Fitting a nanobody to a Caldivirga Rieske domain-containing protein

How do you bind a surface where greasy side chains and strand backbone lie beside charged loops? The nonpolar groups need covering, but any polar group buried along the way needs a partner to replace its water. That is the problem posed by this site on a Rieske domain-containing protein from an unclassified Caldivirga. All structures and binding outcomes here are computed, not measured.

The target, possibly one domain of the full protein: MWIAILSSREVKRGRPYRVQRMGEDMVFWRDGDGKIMALRNYCPHRQALLSQGKVVNGLIQCPYHGFEFDGAGNVVHVPAMGRSQKPPSYLKAKSYTLYEQYGIVWMWYGPGQPEAPPKFFDDLKEGIL

The starting nanobody: QVQLQESGGGLVQAGGSLRLSCAASGSTFGINAMGWYRQAPGKEREFVAGIFTFDITAYADSVKGRFTISRDNDTVYLQMNSLKPEDTAVYYCAAFEWDSSKGRIAPSYWGQGTQVTVSS

A model of the two together, with the target as the first chain:
């Protein structure tokens, strides 16, 4: 089901924002286009807290070895390897399905992925009053 | 069953303020979101403001910065400041339920509405 998890204004550009809700420890940030992103707050490499890291070029950077993750949880860059080398594919952080509308960040809570974002604001046009 | 009762509507001059209240009673178990809608004459009912889990709020663009939604237990308030003639409408309280069969949150209960009239 879709759950309102944050107000959009709680997540600023340029820094991570830790959230402990729904029994989950999560880190939120914004990419270079301002799109909301979230991962489980543990780097899969050494379980460092991603929220203690940085936002670098729209990626979240782990504070321990500087692994940079995208919003899908893939490692995109490892500073020790340089930009031309392919990062390890086995390091993947848990990601979340998000939808942002009306100043709210919505998170899908439960198995699988939903077919569509929540449309509860539009249900009035379809409902009987 | 849930009953919603609005109060606080009335006539006010442009630039004035009103505070709407919505009291929920009955079997309110499972209600985790409430909001306000409004309907002006000849127009469709539109979303105004909502308060959701973790007291997260949302507002229509036309009311941001002027209206504030808040909650105290089963009572939801809408503080309306800097009112304009365009805010004239019947204001309806709504309560939302999670519809597990459809995988969505929907307005399931409605109040009878309270008239707000803003004169120029």
């Amino acid at each position: 089901m879709w759950i309102a998890i944050l107000s959009s204004r709680e997540v600023k550009r340029g820094r991570p924002y830790r959230v402990q809700r729904m029994g989950e420890d999560m880190v939120f940030w914004r990419d270079g286009d301002g799109k909301i992103m979230a991962l489980r707050n543990y780097c899969p490499h050494r379980q460092a807290l991603l929220s203690q890291g940085k936002v670098v070029n729209g990626l979240i950077q782990c504070p321990y070895h500087g692994f940079e993750f995208d919003g899908a949880g893939n490692v995109v860059h490892v500073p020790a390897m340089g930009r031309s080398q392919k990062p390890p594919s086995y390091l993947k952080a848990k990601s979340y399905t998000l939808y942002e509308q009306y100043g709210i960040v919505w998170m899908w809570y439960g198995p699988g992925q939903p077919e569509a974002p929540p449309k509860f604001f539009d249900d009035l046009k379809e409902g009987i009053l | 069953q849930v009953q919603l009762q609005e109060s606080g509507g009335g006539l006010v001059q442009a630039g004035g303020s009103l505070r709407l209240s919505c009291a929920a009673s009955g079997s309110t178990f499972g209600i985790n979101a409430m909001g306000w809608y409004r309907q002006a004459p000849g127009k469709e009912r539109e979303f105004v403001a909502g308060i959701f889990t973790f007291d997260i709020t949302a507002y229509a663009d036309s009311v941001k910065g002027r209206f504030t939604i808040s909650r105290d237990n089963d009572t939801v308030y809408l503080q309306m400041n800097s009112l304009k003639p365009e805010d004239t409408a019947v204001y309806y309280c709504a309560a939302f339920e999670w519809d597990s069969s459809k995988g969505r949150i929907a307005p399931s209960y409605w109040g009878q509405g309270t008239q707000v009239t803003v004169s120029s």

Numbering is sequential along each chain, not by an antibody scheme. Mutations are always in the binder, and each candidate is built on and compared with the incumbent, the best design so far.

The first candidate has glutamate in place of Thr53, tyrosine in place of Phe54 and serine in place of Ile56, all in CDR2. Thr53 hydrogen-bonds to the backbone of target Ala4, Phe54 packs against target Ile5, Arg21 and Met22, and Ile56 covers target Ala4, Ile5, Leu6 and Ile104. The binder is predicted to be far looser than the incumbent, and no reliable pose emerges. Making a nonpolar contact surface more polar may be responsible, but the mutations cannot be judged separately.

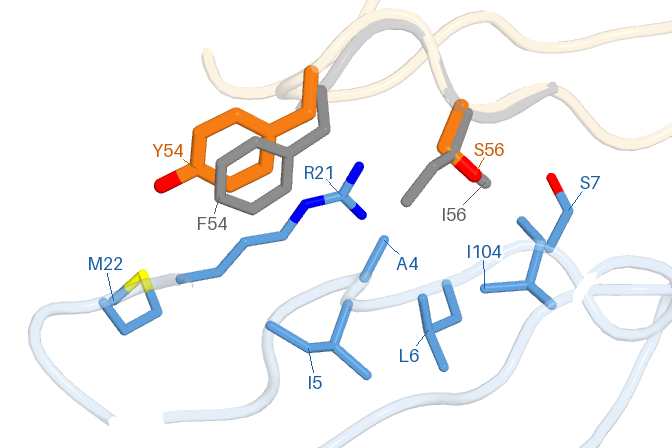
Tyrosine in place of Phe54 and serine in place of Ile56, overlaid on the earlier pose near target Ala4, Ile5, Leu6, Arg21 and Met22, with old side chains gray, new ones orange and target residues blue. Dashes in these pictures mark polar contacts in a single prediction; the text counts only contacts that most of the models share.

Next come tyrosine in place of both Phe52 and Phe54, and serine in place of Gly103 in CDR3. Phe52 rests on target Ile104, Trp106 and Phe120, Phe54 sits as before, and Gly103 grazes target Trp2 and Trp108. This form is expected to grip less tightly. Its placement is uncertain, so it is only a guess that the added hydroxyls lack room or partners.

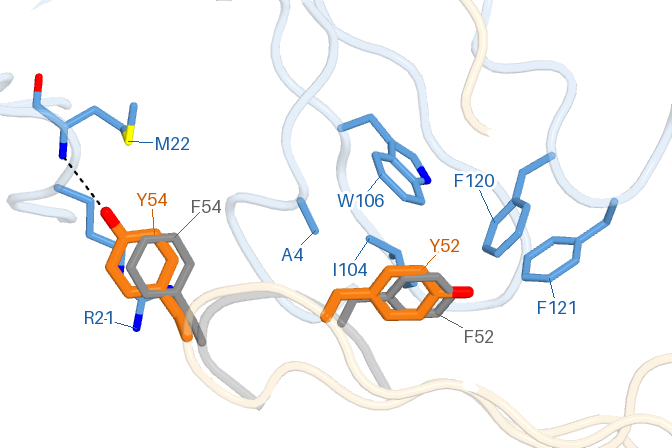
Tyrosine in place of Phe52 and Phe54, near target Arg21, Met22, Ile104, Trp106 and Phe120.

A CDR3 candidate has tryptophan in place of Gly103, leucine in place of Ile105 and arginine in place of Pro107. The glycine makes only glancing contact, while Ile105 lies against target Phe120 and Pro107 against target Asp123. The prediction flags an affinity loss. The tryptophan reaches target Trp108, Pro114 and Glu115 and the leucine stays on Phe120, but the arginine finds no lasting partner and the pose shifts. Perhaps the added packing cannot repay a disturbed loop.

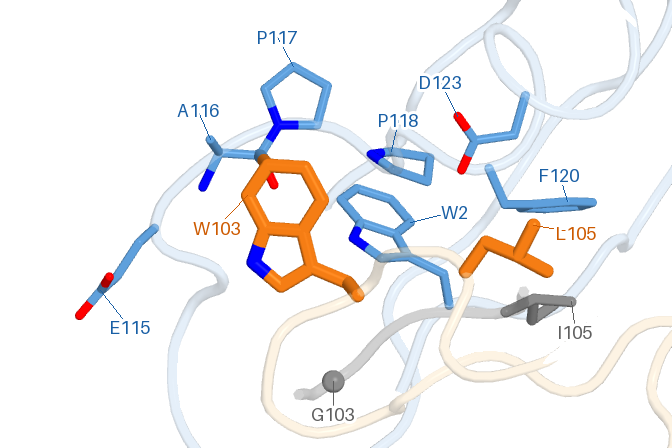
Tryptophan in place of Gly103 and leucine in place of Ile105, near target Trp2, Glu115 and Phe120.

Now take isoleucine in place of Ala58 and arginine in place of Lys102. Ala58, in CDR2, touches target Tyr102 and Ile104, while the CDR3 lysine has no stable contact. The binder is predicted to be tighter, and it becomes the incumbent with both mutations. Ile58 packs on target Ile104 and Phe121, Arg102 brushes target Asp123, and binder Phe96 picks up target Leu124. Better filling of a hydrophobic patch is plausible, though neither mutation is tested alone.

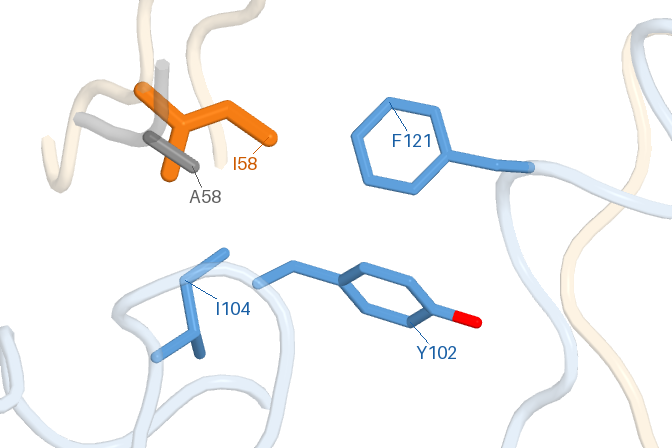
Isoleucine in place of Ala58, near target Tyr102, Ile104 and Phe121.

Glutamine in place of Phe54 removes the ring that lies against target Ile5, Arg21 and Met22. The glutamine form is predicted to grip far less tightly, and it has no dependable pose. A flexible, polar amide is probably a poor substitute for a flat hydrophobic face here.

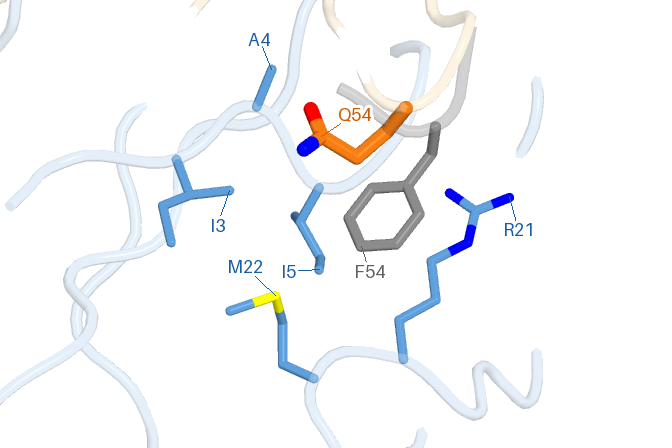
Glutamine in place of Phe54, overlaid on the earlier pose near target Ile5, Arg21 and Met22.

Another candidate combines leucine in place of Ile56 with aspartate in place of Phe96 and serine in place of Asp99, the latter two in CDR3. In the incumbent, Ile56 spans target Ala4 through Ser7 plus Ile104, Phe96 packs on target Phe120 and Leu124, and Asp99 has no lasting contact. The prediction flags an affinity gain, and all three mutations are carried forward.

Leu56 keeps the Ala4 to Ser7 stretch, while neither Asp96 nor Ser99 holds on to the target. The pose shifts, and binder Trp98 gains target Ile3 but loses Trp2. Binder Phe52 leaves target Ile104, and binder Arg104 gives up its salt bridge to target Asp123. These contacts do not readily explain the gain, though they suggest the Phe96 ring is dispensable in this combination.

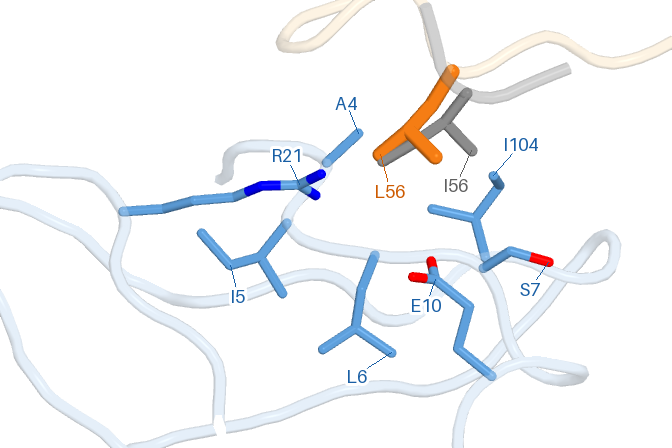
Leucine in place of Ile56, near target Ala4, Ile5, Leu6, Ser7 and Ile104.

Histidine in place of Phe54 offers a different ring to target Ile5, Arg21 and Met22. The binder is predicted to be far looser than the incumbent, with no trustworthy pose. Aromaticity alone seems insufficient, perhaps because imidazole is smaller and more polar than phenyl.

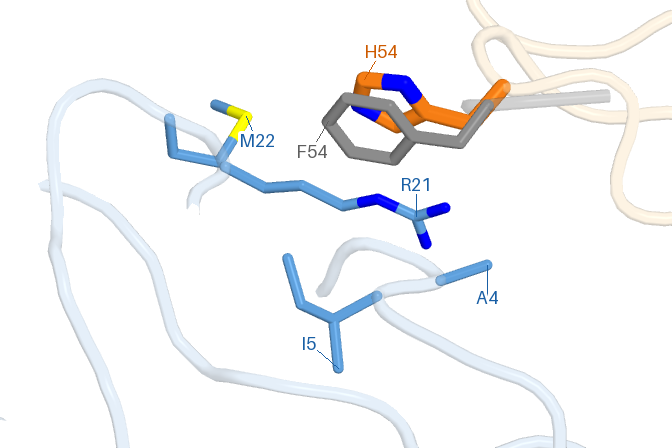
Histidine in place of Phe54, overlaid on the earlier pose near target Ile5, Arg21 and Met22.

Then come tryptophan in place of Phe54, alanine in place of Gly103 and threonine in place of Ile105. Phe54 has its usual partners, while Gly103 now grazes target Ala116 and Lys119, and Ile105 just reaches Lys119. This form is expected to grip far less tightly, and it cannot be placed with confidence. The indole may be too bulky, which would fit a spot selective for both shape and polarity, but the CDR3 mutations could share the blame.

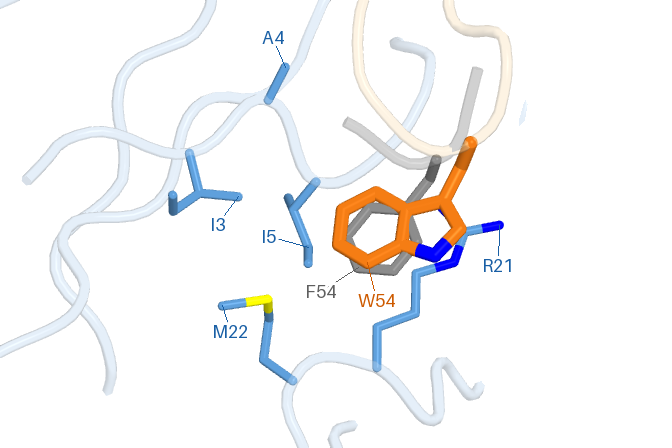
Tryptophan in place of Phe54, near target Ile5, Arg21 and Met22.

Glutamate in place of Thr53 returns, this time alone, at the residue that hydrogen-bonds to the backbone of target Ala4. The prediction flags an affinity gain, and this candidate becomes the incumbent. Glu53 keeps the bond and adds packing on target Ile3. Binder Ala60 meets target Phe121, and binder Arg104 gains a hydrogen bond to the backbone of target Trp2 and packing on Trp106. The longer side chain may help seat the whole interface. In hindsight, the first candidate's loss probably came from its other mutations, although the background has since changed.

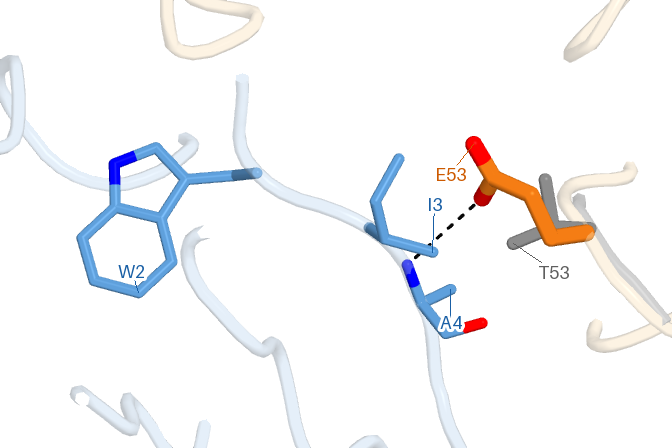
Glutamate in place of Thr53, near target Trp2, Ile3 and Ala4.

Serine in place of Glu53 shortens the side chain that now touches target Ile3 and bonds to Ala4. The binder is predicted to be far looser than the incumbent. Serine retains the hydrogen bond but not the Ile3 packing, and binder Arg104 loses target Trp2, Trp106 and Pro118. The bond to Ala4 is apparently only part of this position's job.

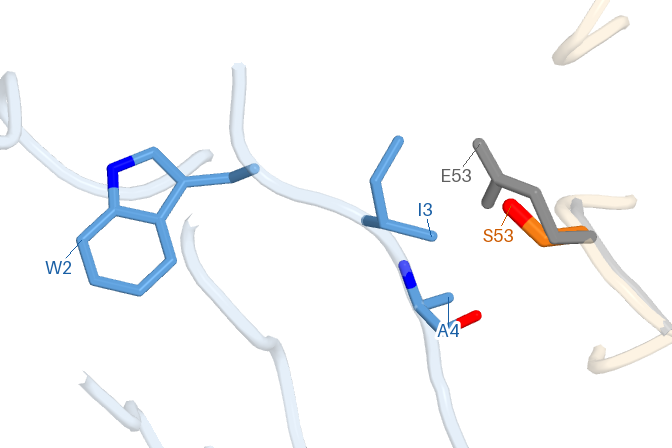
Serine in place of Glu53, near target Trp2, Ile3 and Ala4.

Aspartate in place of Glu53 presents the same charge to target Ile3 and Ala4 on a chain one methylene shorter. The aspartate form is predicted to grip far less tightly. Both local contacts survive, but the pose shifts: binder Phe47 and Ile58 come off target Phe120, and binder Ala60 comes off Phe121. Glutamate's reach may be what lets the strand contacts and the aromatic patch be satisfied together.

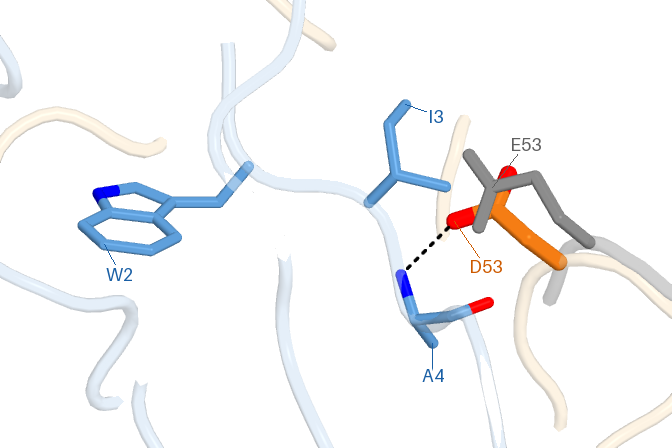
Aspartate in place of Glu53, near target Trp2, Ile3 and Ala4.

Serine in place of Glu53 is also tried with arginine in place of Ser101 and tyrosine in place of Arg102. Glu53 holds target Ile3 and Ala4, while in CDR3, Ser101 skims target Met1 and Arg102 skims target Glu115. The prediction flags a large affinity loss. Ser53 merely packs on Ala4, and the new CDR3 side chains remain marginal. The pose shifts, costing contacts with target Trp2, Phe120 and Phe121. Given its effect alone, the serine could account for much of this.

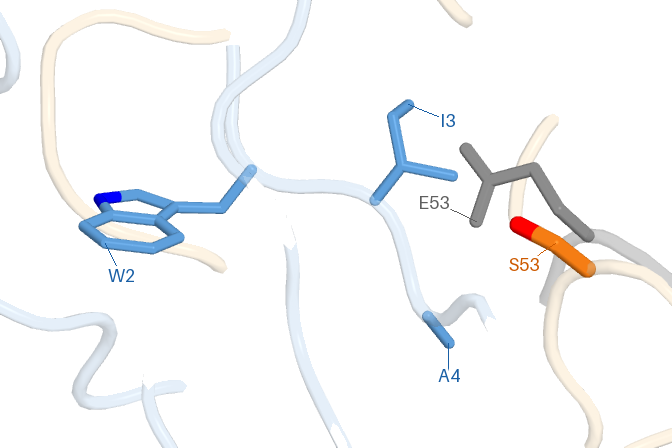
Serine in place of Glu53, near target Trp2, Ile3 and Ala4.

Consider lysine in place of Arg102 with glutamate in place of Ile105. The arginine lightly touches target Glu115, and the isoleucine lightly touches target Ala116 and Lys119. The binder is predicted to be looser than the incumbent. Glu105 forms a salt bridge with Lys119, but Lys102 has no steady partner. As the pose shifts, binder Gly103 loses its backbone hydrogen bond to target Glu115, binder Arg104 leaves target Trp106, and binder Ala60 leaves target Phe121. The new ion pair probably cannot cover those losses.

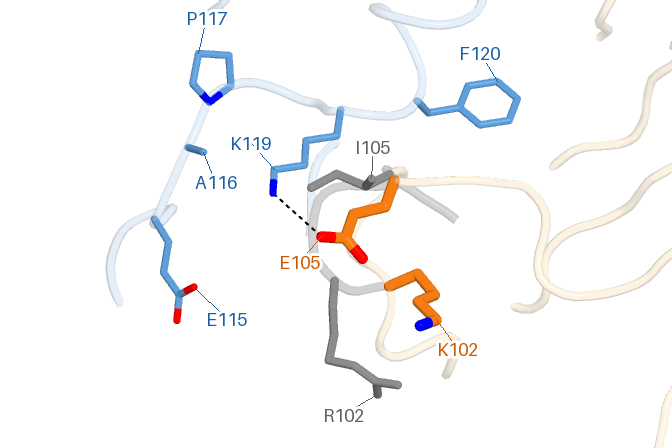
Glutamate in place of Ile105 and lysine in place of Arg102, near target Glu115, Ala116 and Lys119.

Methionine in place of Phe52 puts a flexible chain where a ring rests on target Trp106 and Phe120. The methionine form is expected to grip far less tightly. It packs on target Ala4 and Phe121 instead, the pose moves, and the CDR3 hydrogen bonds to target Trp2 and Glu115 disappear. Hydrophobicity alone seems inadequate, and the phenyl ring may be needed to nest among the target's aromatics.

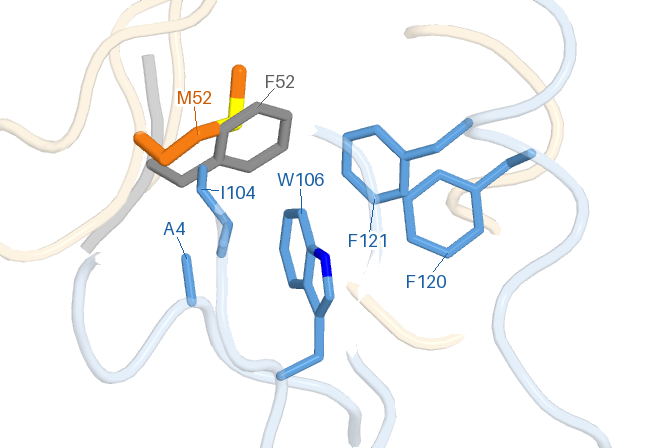
Methionine in place of Phe52, near target Ala4, Trp106, Phe120 and Phe121.

Arginine in place of Ser101, on its own, enlarges a residue that only skims target Met1. The prediction flags an affinity loss. The arginine brushes target Met1, Pro111 and Glu115, and binder Glu44 gains target Lys125. However, the Gly103 hydrogen bond goes, as does packing by binder Phe47 and Ala60 on target Phe120 and Phe121. Glancing contacts seem a poor trade for well-seated ones.

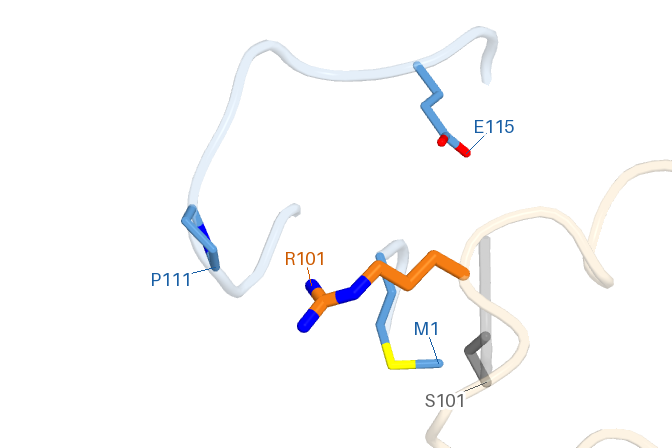
Arginine in place of Ser101, near target Met1, Pro111 and Glu115.

The best design overall carries Glu53, Leu56, Ile58, Asp96, Ser99 and Arg102. It is predicted to bind far more tightly than the start, with a confidently modelled interface.

Its sequence: QVQLQESGGGLVQAGGSLRLSCAASGSTFGINAMGWYRQAPGKEREFVAGIFEFDLTIYADSVKGRFTISRDNDTVYLQMNSLKPEDTAVYYCAADEWSSSRGRIAPSYWGQGTQVTVSS

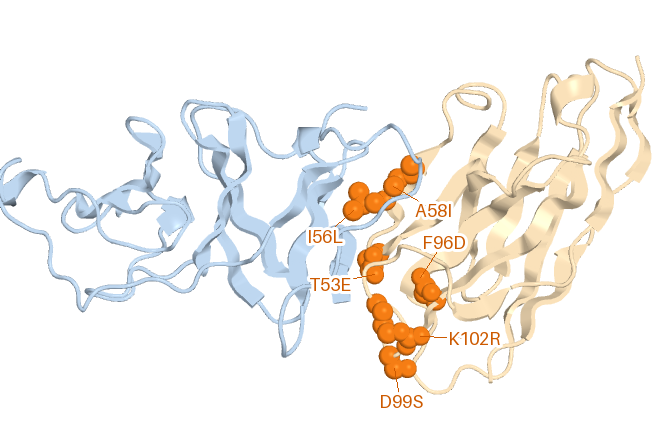
The whole final complex, with the target pale blue, the binder pale orange and side chains that differ from the start as orange spheres.

For this target, the predictions favor an interface built around CDR2. Keep phenylalanine at binder position 54, against target Ile5, Arg21 and Met22, and at 52, against target Trp106 and Phe120. Between them, use glutamate to pack on target Ile3 while bonding to the Ala4 backbone. Aliphatic side chains suit 56 and 58, with leucine along the target's N-terminal strand and isoleucine against its Tyr102, Ile104, Trp106 and Phe120, although neither is tested alone.

Around that core, the binder's framework Phe47 and Ala60 cover the target's Phe120 and Phe121 patch. In CDR3, Trp98 packs on target Met1, Ile3 and Met22, Gly103 bonds through its backbone to target Glu115, and Arg104 holds the backbone of target Trp2 while lying on Trp106 and Pro118. The predictions argue against replacing either CDR2 phenylalanine, shortening Glu53, or adding bulk or charge at the edge of CDR3 where it unseats these contacts.